An arginine in a surface loop is the most distinctive residue of this site on the KANL3/Tex30 alpha/beta hydrolase-like domain-containing protein. Other loop arginines lie around it, and a helix nearby presents a leucine and glutamates. The binder is an antibody Fv. All structures and binding effects described here are computed, not measured, and may be mistaken.

The target sequence, which may be one domain of the protein, is: MLAAGEAGLVDGLLLLSYPLHPPGRPSELRTAHLPKLTAPTVFAHGSRDPFGSLEEIEAARTLIAAPTSLVAVRGAGHDLFRVPRRAGADVAAEIVAAFLGLVG

The starting Fv is: VH: QVQLVQSGAEVRKPGASVTVSCKTSGYNFLKHNIVWVRQAPGQGLEWMGVIDIAINQPYFAQKFKGRVTLTRDTSTSTVFMELSSLRSDDTAIYYCARELGYDDNGLYVEAFEFWGQGTLVTVSS VL: DIVMTQSPLSLPVTPGEAASISCRSSQSLLDDDGNAYLDWYLQKPGQSPQLLIYLASKRFTGVPHRFSGSGSGTEFTLKISRVEAEDVGVYYCMQSLDDPTFGQGTKVEIK

Numbering runs sequentially along each chain, without an antibody numbering scheme. In the starting model, CDR-H3 and the VL loops surround that arginine, target Arg48. Acidic VL residues pair with target Arg74, Arg82 and Arg85, while CDR-H1 and CDR-H2 meet the helix at target Leu54, Glu55 and Glu58. Each mutant is made from, and compared with, the best design so far, called the reference.

We begin with VH L30N, in CDR-H1, where Leu30 only grazes target Glu55. The change is predicted to be neutral, and the reference stays as it is. Asn30 makes the same marginal contact, and elsewhere VL Asp99 picks up a salt bridge to target Arg85 without apparent benefit. A side chain so peripheral can probably be either hydrophobic or polar.

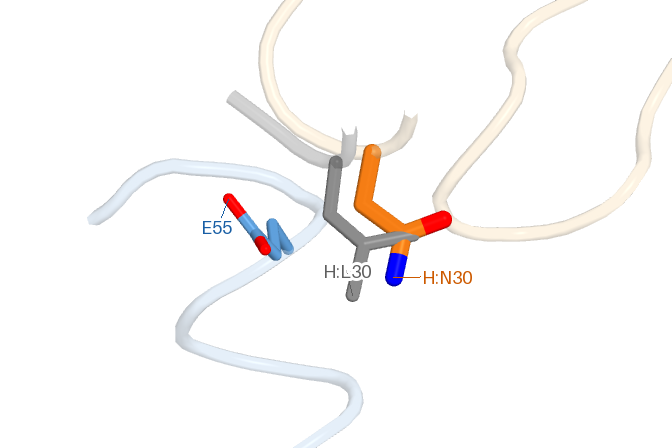
VH L30N is shown near target Glu55, with the old side chain in gray, the new one in orange and the target in blue. The close-ups each come from a single predicted structure, whose polar contacts are dashed; the text counts only contacts that most of the models share.

VH A54G removes the methyl group with which Ala54, in CDR-H2, rests against target Glu55. The predicted effect is deleterious, so alanine stays. The mutant cannot be placed on the target with confidence, which leaves its contacts unknown. Glycine offers less packing surface and makes a loop more flexible, and either could explain the loss.

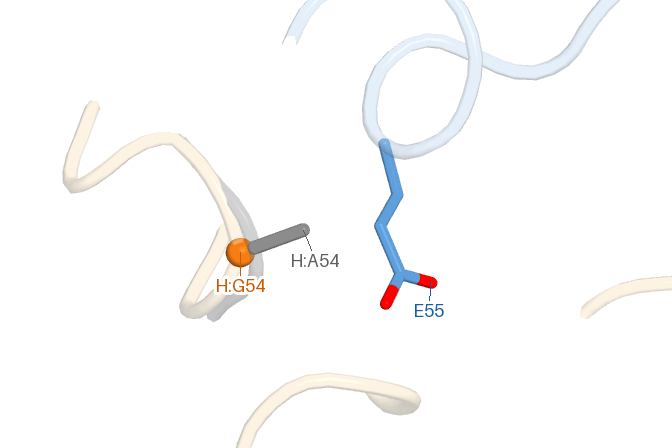
VH A54G is shown beside target Glu55.

Next door, VH I55F replaces an isoleucine that lies against Leu54 and Glu58 of the target helix. This change is predicted to be deleterious and is dropped. No reliable binding mode emerges for the mutant. Both side chains are hydrophobic, so shape is the likely issue: a long, flat ring may not fit where a compact, branched group does.

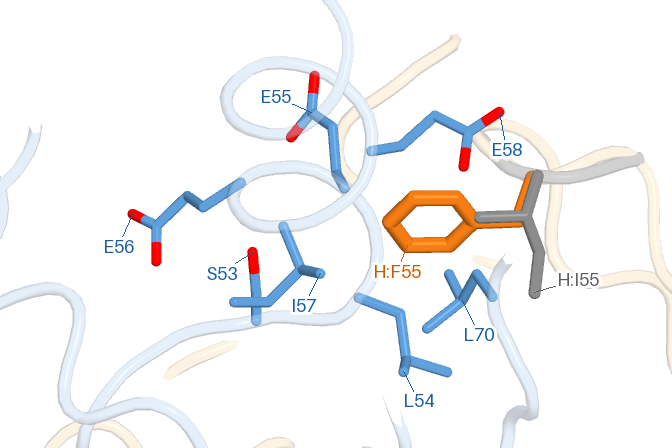
VH I55F, laid onto the earlier design's pose, is shown with target helix residues including Leu54, Glu55 and Glu58.

In CDR-H1, VH K31Y alters a lysine that both lies along target Glu55 and forms a salt bridge with it. The mutant comes out as deleterious in the prediction, and Lys31 is retained. The position of the Fv becomes uncertain. Tyrosine can pack and form hydrogen bonds, but it has no positive charge to offer the carboxylate, which plausibly accounts for the result.

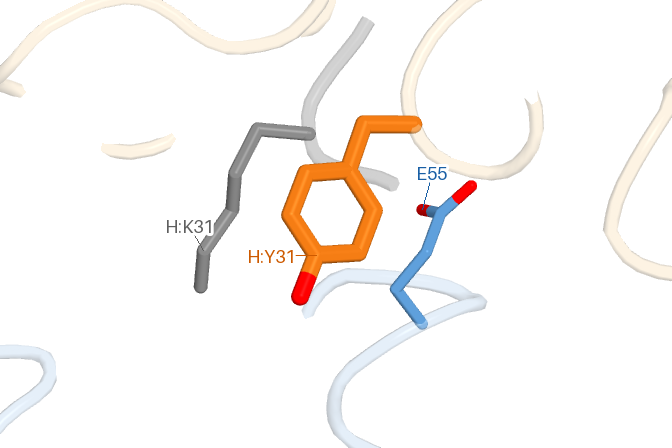
VH K31Y is shown with target Glu55.

VL D99Q concerns CDR-L3, where Asp99 forms a salt bridge with target Arg74. Exchanging the acid for an amide is predicted to be deleterious, and the reference is unchanged. The modelled complex is too doubtful to read contacts from. Glutamine is longer and uncharged, so it is presumably a poorer partner for the arginine.

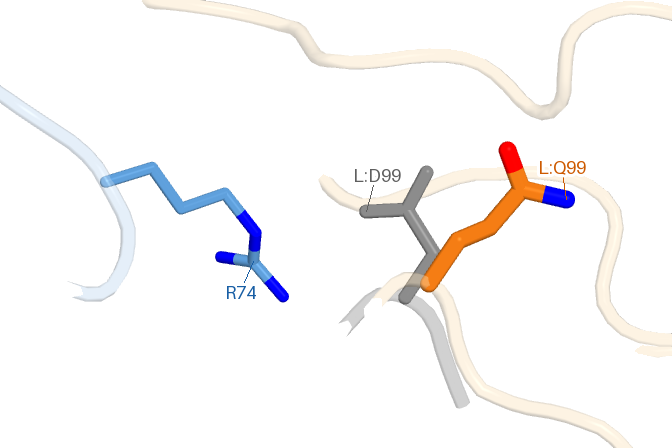
VL D99Q is shown with target Arg74.

Moving to CDR-H3, VH Y108R replaces a tyrosine that sits against target Arg48. The calculation marks this change as deleterious, and it is set aside. The mutant has no dependable placement. An aromatic ring is a good neighbour for a guanidinium group, whereas a second arginine probably brings charge repulsion to an already basic patch.

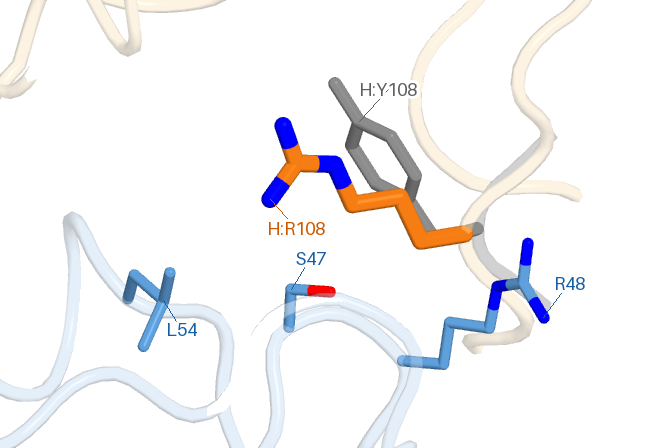
VH Y108R, laid onto the earlier design's pose, is shown with target Ser47, Arg48 and Leu54.

The mutant VL L97A involves a CDR-L3 residue with two roles. The backbone of Leu97 hydrogen bonds to target Arg48, and its side chain contacts target Pro84. Alanine here is predicted to be deleterious and is not kept. The model no longer settles on a trustworthy complex. Since alanine has the same backbone groups, the likely cause is lost side-chain packing against the proline.

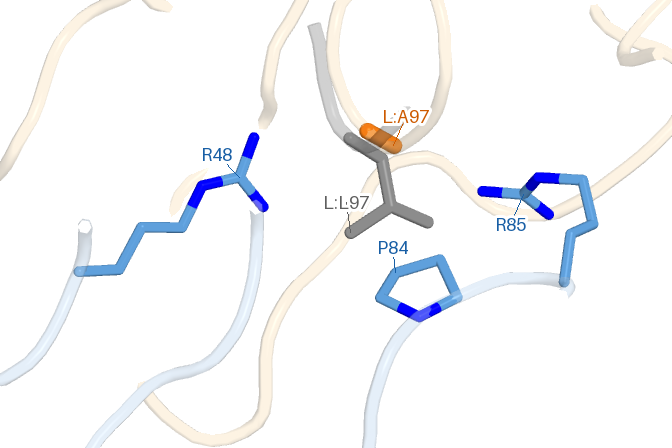
VL L97A is shown among target Arg48, Pro84 and Arg85.

VL L97W puts tryptophan in place of the same leucine, with its contacts to target Arg48 and Pro84. The change is predicted to be strongly beneficial, and this mutant becomes the reference. Trp97 keeps both the backbone hydrogen bond and the proline contact. Elsewhere, VH Tyr102 now packs against target Arg48 and Asp49, VL Asp99 gains a salt bridge to target Arg85, and VL Tyr37 loses its contact with target Arg48. Proline rings pack well on aromatic faces, so the broad indole may cover Pro84 better, and it may also adjust how the whole Fv sits.

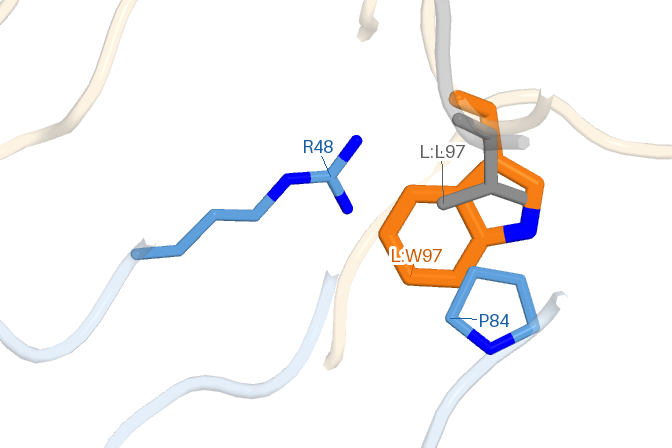
VL L97W is shown with target Arg48 and Pro84.

From this reference, VL W97Y exchanges the indole on target Pro84 for a phenol. The prediction is strongly deleterious, so Trp97 remains. The mutant yields no credible binding mode. Tyrosine is aromatic too, which suggests that either its smaller ring or its hydroxyl group is unsuitable.

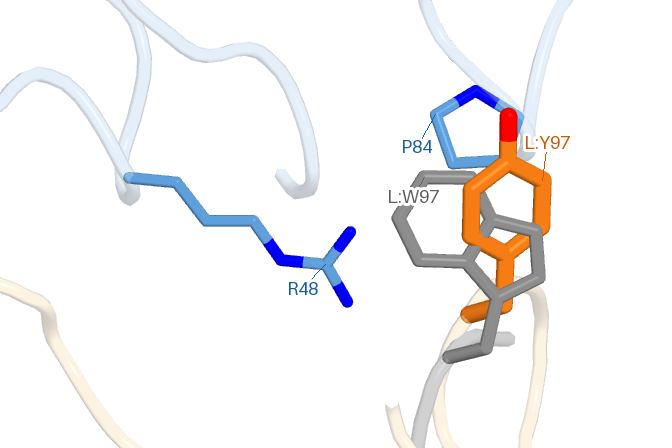
VL W97Y is shown with target Arg48 and Pro84.

VL W97F replaces that tryptophan, still on target Pro84, with a ring that has no hydroxyl. Phenylalanine is also predicted to be strongly deleterious and is discarded. Again the placement is unreliable. The hydroxyl therefore seems an insufficient explanation for the tyrosine result. Across all the residues tried here, the best inference is that the particular size and shape of the indole matter, beyond aromatic character alone.

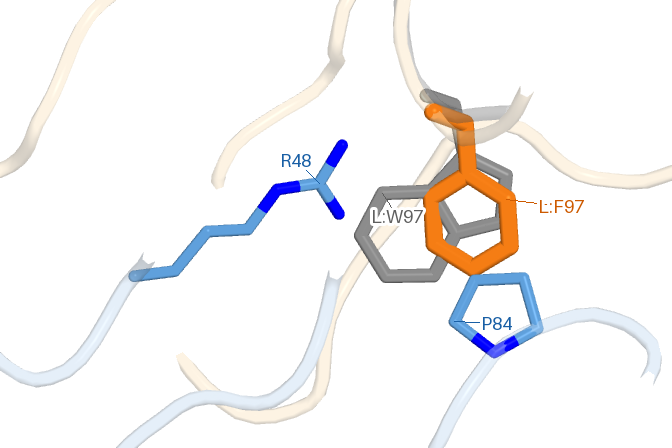
VL W97F is shown with target Arg48 and Pro84.

VH Y108H returns to the CDR-H3 tyrosine lying against target Arg48. Histidine is predicted to be beneficial, and the new reference carries it together with VL Trp97. His108 packs against the same arginine, so the contacts do not explain the gain. A smaller ring, mostly uncharged at neutral pH, may simply fit better while avoiding the repulsion suspected for arginine at this position.

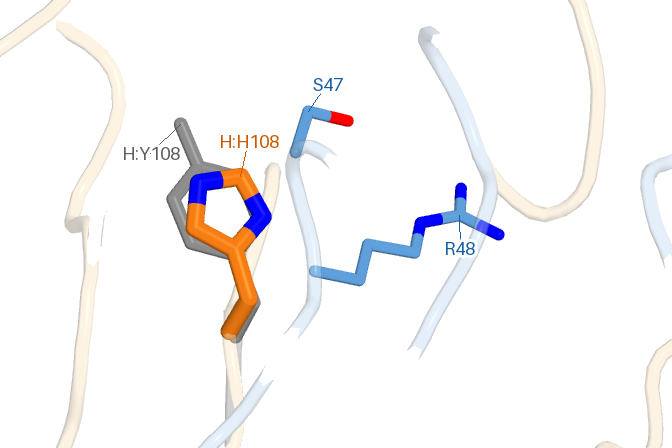
VH Y108H is shown with target Ser47 and Arg48.

Nearby, VH E110Y changes the glutamate that forms a salt bridge with target Arg48. A strongly deleterious effect is predicted, and Glu110 stays. The mutant cannot be positioned with any certainty. Although rings suit other positions around this arginine, it probably needs a counter-charge here, and the added bulk may also crowd the loop.

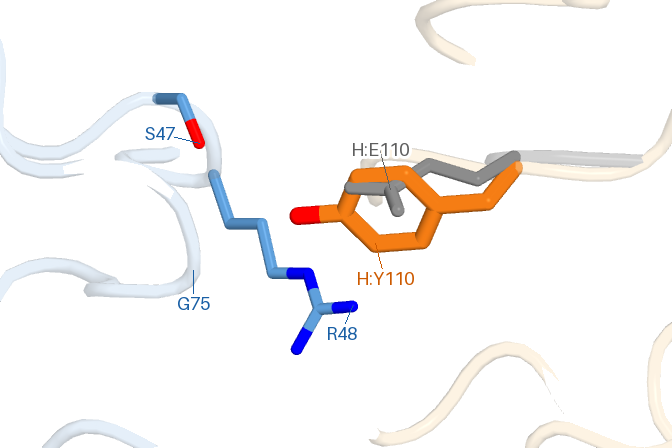
VH E110Y, laid onto the earlier design's pose, is shown with target Ser47, Arg48 and Gly75.

Also in CDR-H3, VH G106N adds a side chain where Gly106 just brushes target Gly24 and Pro50. This mutant is predicted to be strongly deleterious and is not carried forward. Asn106 does pack against target Pro50 and hydrogen bond to its backbone, but VH Tyr102 loses its packing on target Arg48 and Asp49. Glycine may allow a close approach or a loop shape that asparagine disturbs. Notice that new local contacts can come at the expense of others along the same loop.

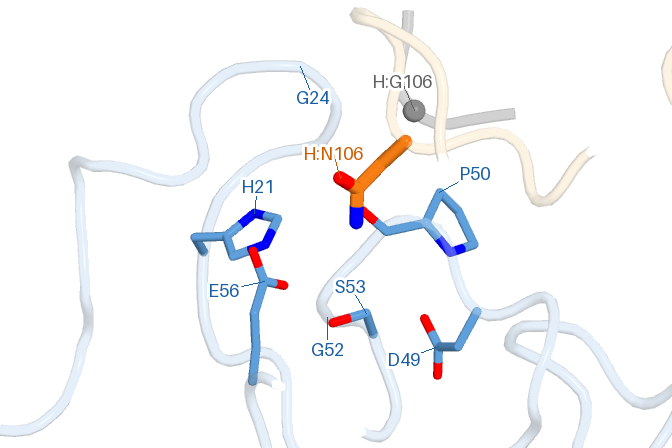
VH G106N is shown with nearby target residues including Gly24, Asp49 and Pro50.

VH K31Q revisits the lysine paired with target Glu55, this time with a flexible, uncharged side chain. The predicted outcome is strongly deleterious, leaving the reference as it is. Gln31 hardly reaches the glutamate, and the salt bridge is gone. VH His108 gains a hydrogen bond to the backbone of target Ser47, but VH Tyr102 loses its packing on target Arg48 and Asp49 and its hydrogen bond to the Asp49 backbone. Tyrosine and glutamine both lack lysine's charge, which points to the ion pair as the feature that matters.

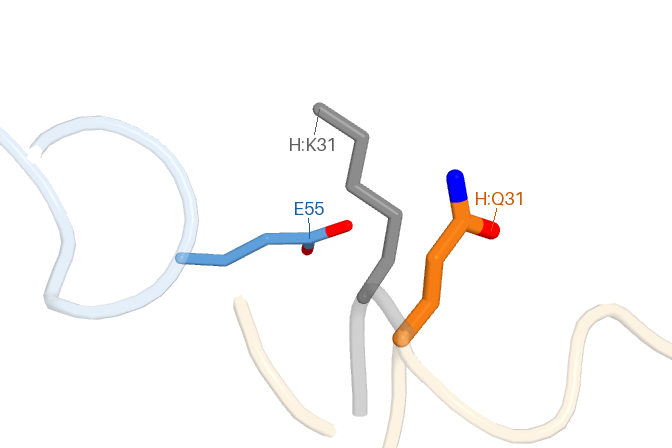
VH K31Q is shown with target Glu55.

In CDR-H2, VH D52Y replaces an aspartate that has only glancing contact with target Leu54. The change is predicted to be beneficial and joins VL Trp97 and VH His108 in the reference. Tyr52 packs against target Ser47, Leu54 and Arg74. The ring probably fills space that the short aspartate leaves open, and it is a more suitable neighbour for leucine than a carboxylate is.

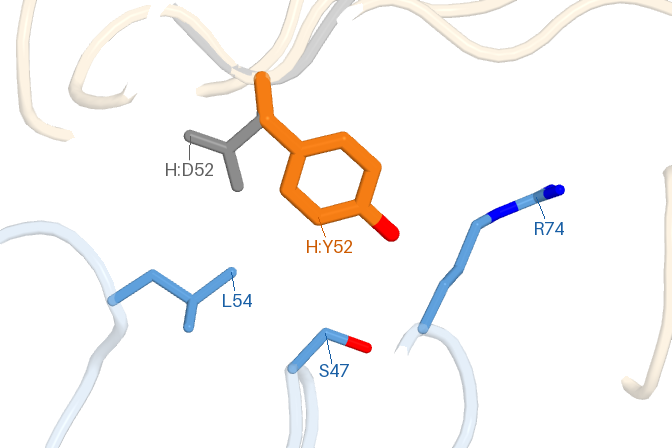
VH D52Y is shown with target Ser47, Leu54 and Arg74.

VH V50Y introduces tyrosine at another CDR-H2 position, where Val50 lies at the edge of contact with target Arg74. Here the change is predicted to be strongly deleterious, and valine is kept. Tyr50 comes no further into contact with the arginine. Meanwhile VH Tyr52 gains a hydrogen bond to target Ser47 but loses its packing on target Arg74. The two rings may compete for space, so a marginal contact need not mean there is room for a larger residue.

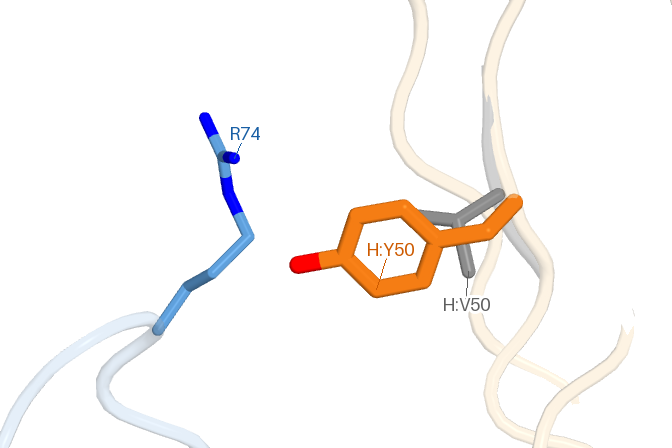
VH V50Y is shown with target Arg74.

The best design overall combines VL L97W, VH Y108H and VH D52Y. It is predicted to be a large improvement on the start, and its interface is modelled with confidence.

Its sequence is: VH: QVQLVQSGAEVRKPGASVTVSCKTSGYNFLKHNIVWVRQAPGQGLEWMGVIYIAINQPYFAQKFKGRVTLTRDTSTSTVFMELSSLRSDDTAIYYCARELGYDDNGLHVEAFEFWGQGTLVTVSS VL: DIVMTQSPLSLPVTPGEAASISCRSSQSLLDDDGNAYLDWYLQKPGQSPQLLIYLASKRFTGVPHRFSGSGSGTEFTLKISRVEAEDVGVYYCMQSWDDPTFGQGTKVEIK

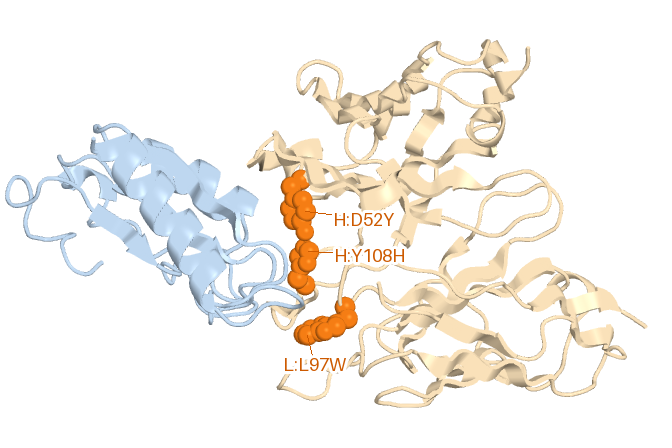
The final complex is shown with the target in pale blue, the binder in pale orange and the side chains that differ from the start as orange spheres.

What, then, does this target want from a binder? The predictions favor surrounding target Arg48 with complementary groups: an acid at VH 110, a small ring such as histidine at VH 108, and backbone hydrogen bonds from VL Ser96 and Trp97. VH Tyr102 also packs here and hydrogen bonds to the backbone of target Ser47 and Asp49, although it is never itself changed. For target Pro84, tryptophan at VL 97 is the clear preference.

The predictions also favor matched charges, with lysine at VH 31 for target Glu55 and aspartate at VL 99 for target Arg74. In the final model VL Asp32 pairs with target Arg82, and VL Asp1 and Asp98 with target Arg85, though these pairs are untested. In CDR-H2, the favored packing comes from tyrosine at VH 52, between target Leu54 and Arg74, and from compact alanine and isoleucine at VH 54 and 55 against the helix.

The changes the predictions disfavor are removing the charge at VH 31, VH 110 or VL 99, putting arginine at VH 108, using a smaller side chain at VL 97, and trimming VH 54 to glycine. They also argue against aromatic bulk at VH 50 or 55 and against giving up the glycine at VH 106.